Designing a minibinder against an NmrA family protein

How does a small protein hold a surface that offers both exposed backbone and greasy side chains? Backbone groups that give up water need new hydrogen-bond partners, while nonpolar patches need a close fit. This site poses both problems, on an NmrA family NAD(P)-binding protein from Actinomycetes, possibly a single domain of it. All structures and changes in binding described here are predicted, and none is measured.

Target sequence: MFLSLQGVQFNRDTPHHQVEAYLKATQAPYTMLRPNFFMQNLSSTYAADIARHSEIRVPAGRSRTAFIDARDIGSVAAAVFTEPGHDRKAYTLSGEQSLSYTDVAQIMSRVLGRPITYTRPTEHEYLAQLAADGRPADYISVQKMIYRVVRLNASAAPNRSIRRLTGSPATRFDRFVNDHRDLWQPI

Starting design: MSLEEWVKSHPIVFVFPDVVNLEEGEFIIRIIFSEILKVLEKLGLSEEVLKIVREKEKEALEAAKEFYS

Backbone model:
């Protein structure tokens, strides 16, 4: 089982890019899973801002993202492990809801029973805040690239691949928020 | 081919679009494998298959450590 990071594919010297190319060349019985952006970013990376400030502070503009729950990737991987016919397949896995960060804030507000707002910072404001928070320069550089891609709507397309592969619909965002409500309790 | 042979010999490649450091990578990997094991246990798969999957989790965590180093 191998990891590949989509942002790292721009660096051709990375071991993961070389492993992907090697696996394709050897005709190994691999399965490639290409998930969309994780709901878990809201429950880990951004959880402190939501808990402390009731705010989502990412430079996504008006863009949409079809967020995926990492638990659903586990369900797909279990299907791949237990069923024949996944050899040399690649699956793009998206959520079934394409959400703006305004939609995310509205859903979180409804489920959590308190106002959560999307502040829509500029890229400059966001990167400056990361630097003020003491984040390493390489982390900030990757974040800059990620949200440039997000603002181009590259993460916007929903699909039903999880449903086809597991027999169950992808986790809805409101269910994810409800399952993890303790992570956003006000501090 | 037995299920055990299939699981052992079947590499799954994950392409993470928005995981930027080791801590985030480990967090996502543990969620994925927790769900894999939960589903496989509900299907009544053998302890031998479950052990193979736990070894794959260890391999994924080691790969993340090398990748983000």
């Amino acid at each position: 089982m191998f990891l590949s990071l989509q942002g790292v594919q721009f660096n051709r010297d990375t071991p993961h890019h070389q492993v992907e190319a090697y696996l394709k060349a050897t005709q190994a019985p691999y399965t490639m899973l290409r998930p969309n952006f994780f709901m878990q970013n809201l429950s880990s990376t951004y959880a402190a801002d939501i808990a402390r400030h009731s705010e989502i502070r990412v430079p996504a503009g008006r863009s949409r993202t079809a967020f995926i729950d990492a638990r659903d990737i586990g369900s797909v991987a279990a299907a791949v492990f237990t069923e024949p016919g996944h050899d040399r397949k690649a699956y793009t896995l998206s959520g079934e809801q394409s959400l703006s960060y305004t939609d995310v804030a509205q859903i979180m507000s409804r489920v959590l029973g308190r106002p959560i707002t999307y502040t829509r910072p500029t890229e400059h404001e966001y990167l400056a805040q990361l630097a003020a928070d003491g984040r390493p320069a390489d982390y900030i550089s990757v974040q800059k690239m990620i949200y440039r891609v997000v603002r181009l709507n590259a993460s916007a397309a929903p699909n039903r691949s999880i449903r086809r592969l597991t027999g169950s619909p992808a986790t809805r965002f409101d269910r994810f928020v409800n399952d993890h409500r303790d992570l956003w309790q006000p501090i | 081919m037995s299920l055990e042979e299939w699981v052992k010999s079947h590499p799954i490649v994950f392409v993470f679009p928005d995981v930027v450091n080791l801590e985030e990578g480990e967090f996502i990997i543990r969620i994925i494998f927790s769900e894999i094991l939960k589903v496989l246990e509900k299907l009544g798969l053998s302890e031998e298959v479950l052990k193979i999957v736990r070894e794959k989790e260890k391999e994924a965590l080691e790969a993340a450590k090398e990748f983000y180093s």

The 69-residue binder has three helices and one strand, which pairs with the target's strand at T31 and L33. Its first helix leans on target F81, the loop after its strand runs along target P35 to F38, and its second helix covers target Q40 and A70 to A78. Each variant makes one mutation in the best design so far and is compared with that design.

The first variant is I31R, and the predicted verdict is a loss. In the binder's second helix, I31 packs against target Q40, A70 and R71. Arginine keeps the last two but leaves Q40 and brings its positive charge close to R71. Repulsion and poorer packing are the likely costs.

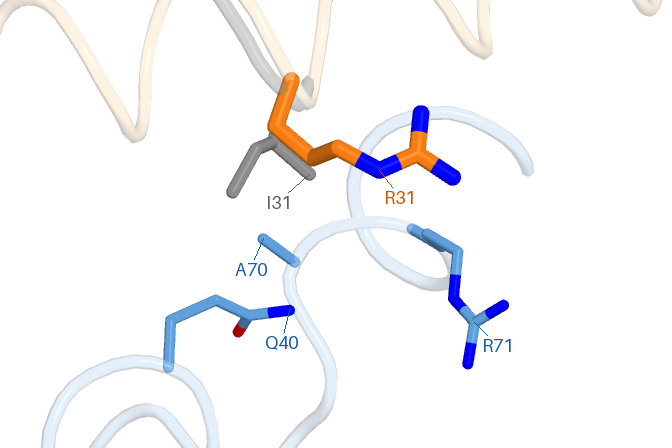
I31R with target Q40, A70 and R71; in the close-ups the old side chain is gray, the new one orange and the target's residues blue. The close-ups each come from a single predicted structure, whose polar contacts are dashed; the text follows the consensus of the predictions, so the two can differ.

With S9Q in place, the binder is predicted to underperform the starting design. Either side chain at this first-helix position only grazes target P29, so local contacts do not explain the result. The binder does shift, and its W6 and H10 lose hydrogen bonds to the target, which may account for the decline.

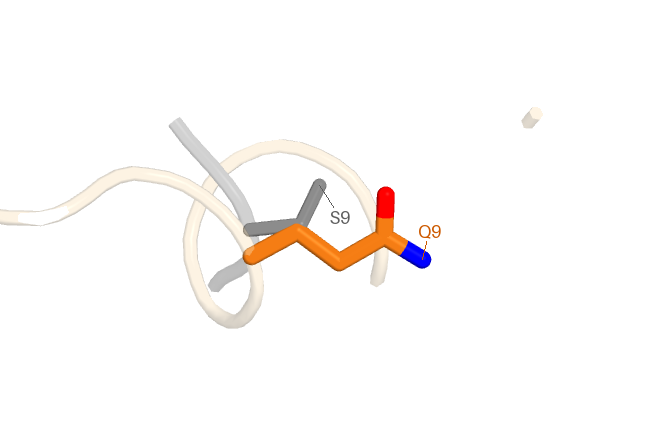
S9Q, with no target residue near enough to draw.

Predicted binding with P17I worsens. The binder's loop proline rests against target P35, N36, F37 and F38, whereas isoleucine reaches only target L5, and the binder shifts. Proline's ring restricts the backbone, so it plausibly holds the loop in a shape that fits this stretch.

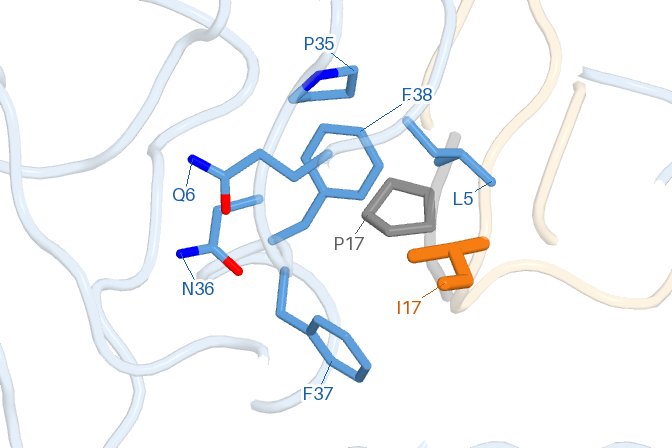
P17I with target L5, Q6 and P35 to F38.

Under V15A, the computed affinity barely moves. Just past the binder's strand, valine touches target S4, Q6 and R34. Alanine trades these for target H16 and keeps the backbone hydrogen bond to target L33. The valine side chain seems to contribute little.

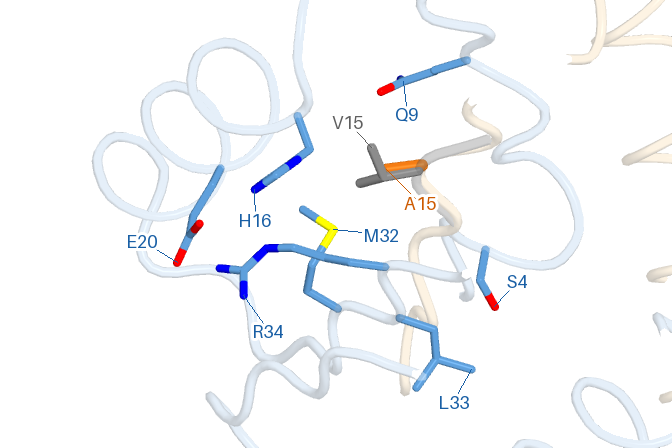
V15A with nearby target residues, including H16, L33 and R34.

With D18E, the binder is expected to bind less tightly. Its loop aspartate packs against target F37 and hydrogen-bonds to target N41 and the backbone of F38. Glutamate loses all three and lies against target L5, H16 and I146 instead. The charge is unchanged, which suggests that one extra methylene spoils the hydrogen-bond geometry.

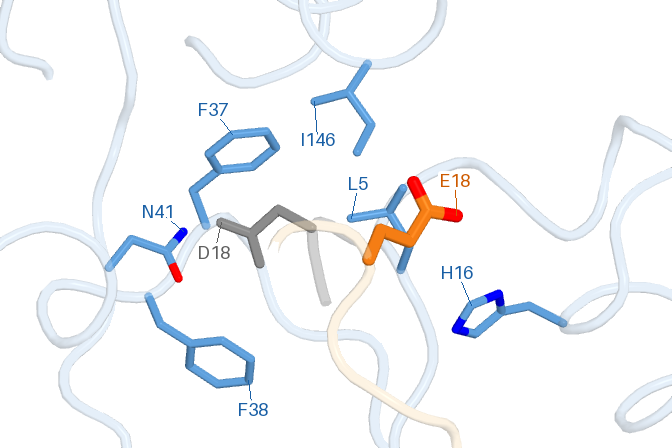
D18E with target L5, H16, F37, F38, N41 and I146.

For V15E, the predicted verdict is a gain. Where valine only packed against its neighbors, glutamate forms a salt bridge with target R34 and a hydrogen bond with target H16. It also touches target M32 and retains the backbone bond to L33. Since alanine made no real difference here, the benefit probably comes from the new polar partnerships. V15E is carried forward.

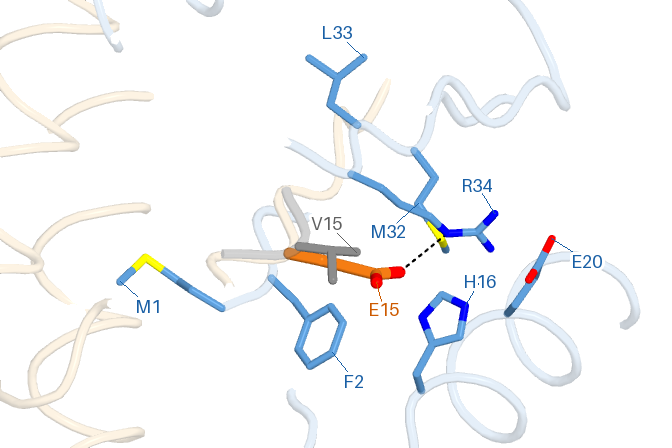
V15E with nearby target residues, including H16, M32, L33 and R34.

With L3I in place, the binder is predicted to match the best design so far, which now carries V15E. Leucine, early in the first helix, only brushes target F81 and T82, and isoleucine makes no lasting contact. There is apparently little to lose.

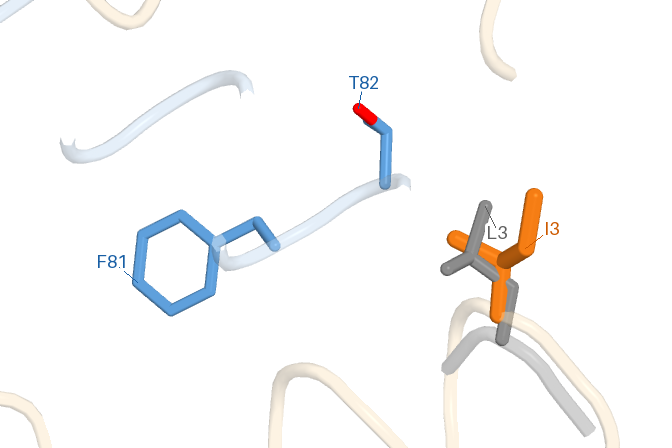
L3I with target F81 and T82.

Predicted binding with L43E holds. Leucine and glutamate alike make only glancing contact with target T82 from the binder's second helix. A charge is probably tolerated because it can stay in water at this rim.

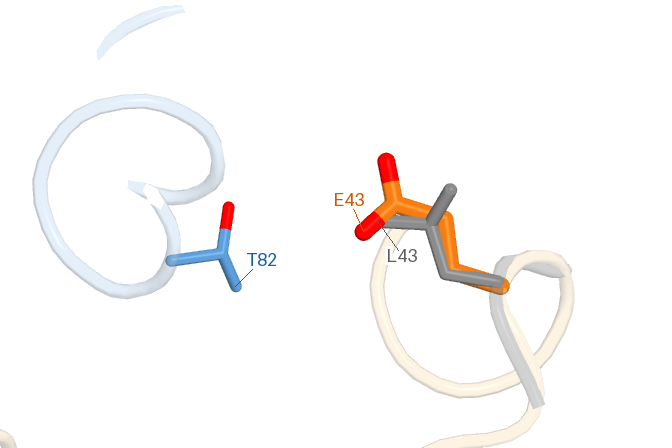
L43E with target T82.

Under A64V, the modelled affinity stays about the same. Neither side chain at this third-helix position engages the target consistently, so the added bulk has no evident surface to bury.

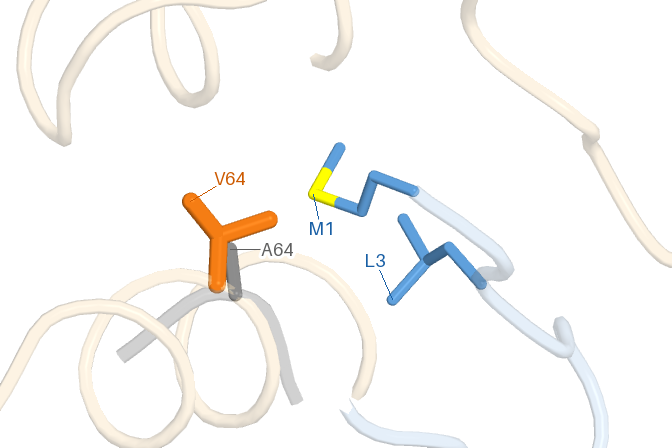
A64V with target M1 and L3.

With P11N, the binder is expected to bind more tightly. At the start of the binder's strand, proline packs against target P29 and Y30 and makes a backbone hydrogen bond with T31. Asparagine keeps the Y30 and T31 contacts, reaches target L23, and adds a backbone hydrogen bond with P29. Proline has no backbone NH to donate, so replacing it plausibly lets the strand pairing extend. P11N joins V15E in the best design so far.

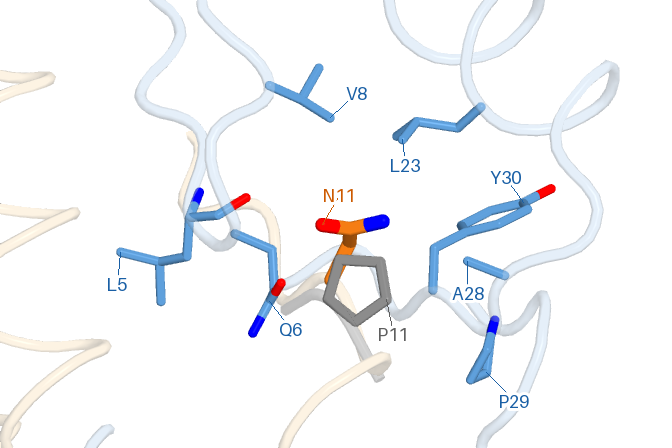
P11N with nearby target residues, including L23, P29 and Y30.

For H10Q, the predicted verdict is neutral. Just before the binder's strand, histidine touches target P29, Y30, V80 and F81 and hydrogen-bonds to T31. Glutamine keeps only F81, and the binder's W6 also loses contacts while gaining one with target P84. The contacts do not explain why this costs so little. Histidine stays.

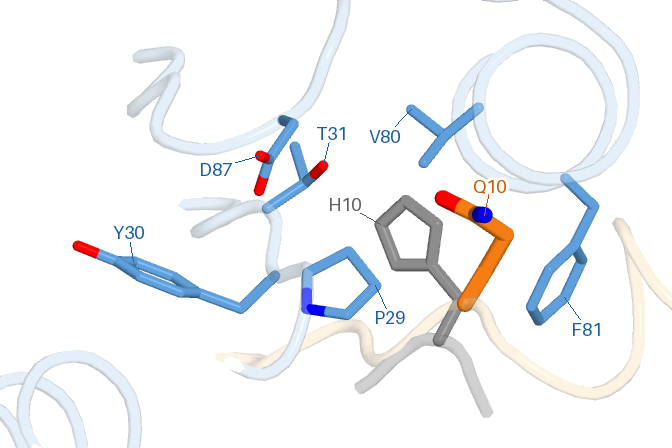
H10Q with target P29, Y30, T31, V80, F81 and D87.

With S69R in place, the binder is predicted to perform about as well as the best design so far. This is the binder's last residue, and neither serine nor arginine finds a steady partner on the target.

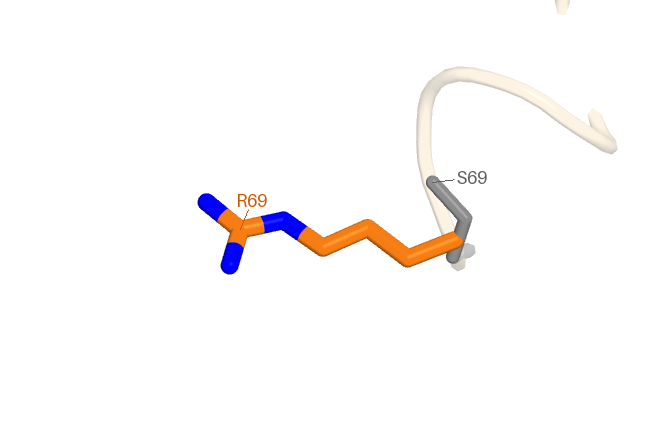
S69R, with no target residue near enough to draw.

Predicted binding with F14V is essentially unchanged. Phenylalanine in the binder's strand packs against target L33 and I73. Valine retains both, adds target P35 and makes a backbone hydrogen bond with target L3. Valine suits strands well, and a smaller nonpolar group seems sufficient here, although it is not adopted.

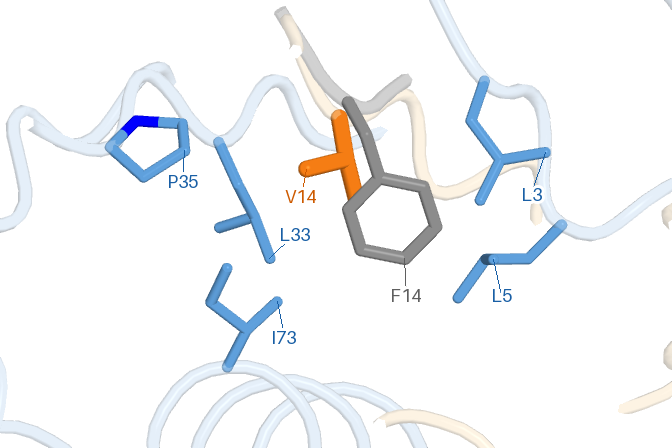
F14V with target L3, L5, L33, P35 and I73.

Under E66H, the computed affinity stays level. Glutamate in the binder's third helix has no regular target contact, while histidine packs against target Q9 and hydrogen-bonds to it. An exposed hydrogen bond competes with water, which may be why this one brings no clear gain.

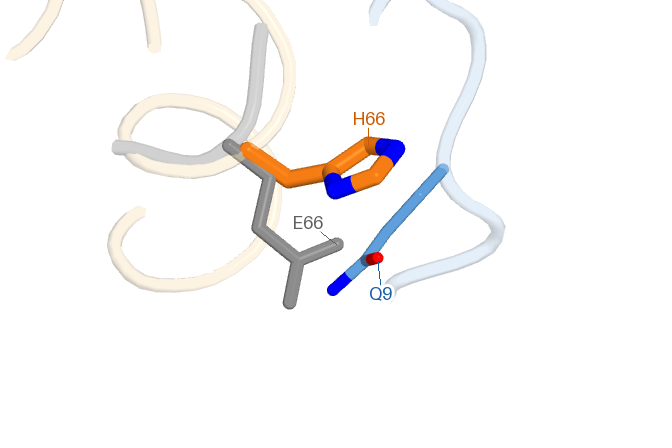
E66H with target Q9.

With F67R, the binder is expected to bind about as tightly. Phenylalanine in the third helix touches target F10; arginine gives that up and sits near the like charge of target R12. Unlike position 31, this spot tolerates the pairing, perhaps because a side chain near the chain's end can move aside.

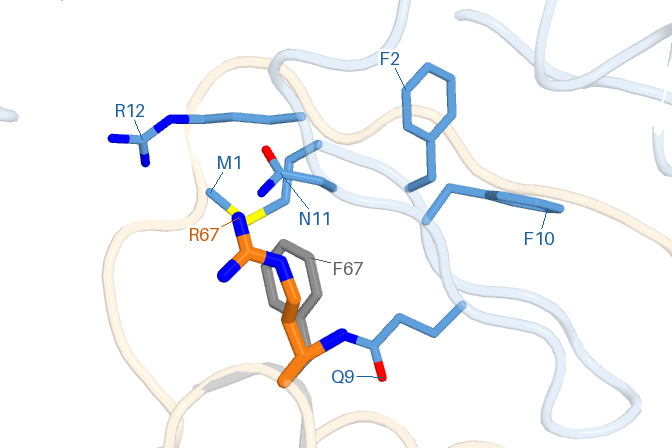
F67R with nearby target residues, including F10 and R12.

For L3V, the predicted verdict is neutral. Like isoleucine earlier, valine loses the faint contact that the binder's leucine makes with target F81 and T82. Both results suggest that this first-helix position carries little of the interface.

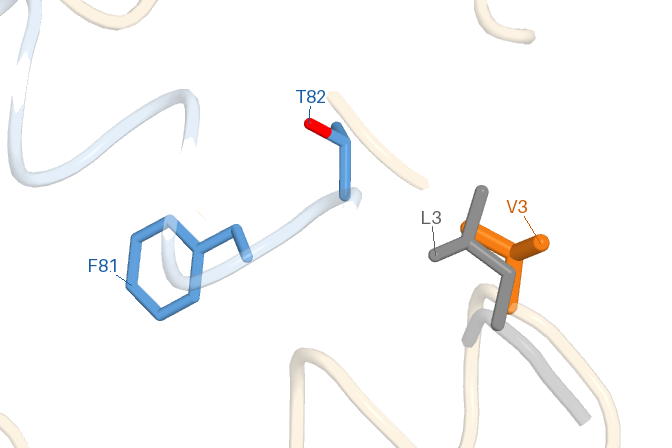
L3V with target F81 and T82.

The best design overall carries V15E and P11N. It is predicted to bind far better than the starting design, and its interface is modelled with confidence.

Final design: MSLEEWVKSHNIVFEFPDVVNLEEGEFIIRIIFSEILKVLEKLGLSEEVLKIVREKEKEALEAAKEFYS

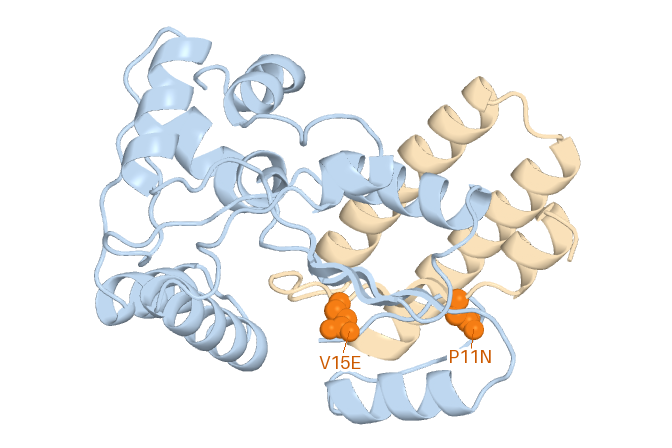
The final complex, with the target pale blue, the binder pale orange and the side chains that differ from the start as orange spheres.

What does this target want from a binder? The predictions favor a strand paired with the target backbone at P29, T31 and L33, with a backbone NH available at binder position 11, as asparagine provides. They favor glutamate at 15, facing target R34 and H16, followed by proline at 17 and the short aspartate at 18 to fit the target's P35 to N41 stretch.

Nonpolar side chains supply much of the rest. Binder I31 suits target Q40, A70 and R71, and either phenylalanine or valine at 14 covers target L33 and I73. Binder W6, V7, I12 and I36 gather around target F81, and I28 and I32 help seat the second helix, although no variant tests these six.

The predictions argue against arginine at binder position 31, isoleucine at 17, glutamate at 18 and glutamine at 9. The mutations tried at binder positions 3, 10, 43, 64, 66, 67 and 69 make little predicted difference. The modelled gains lie at the two ends of the binder's strand, where polar groups on the target can be given a partner.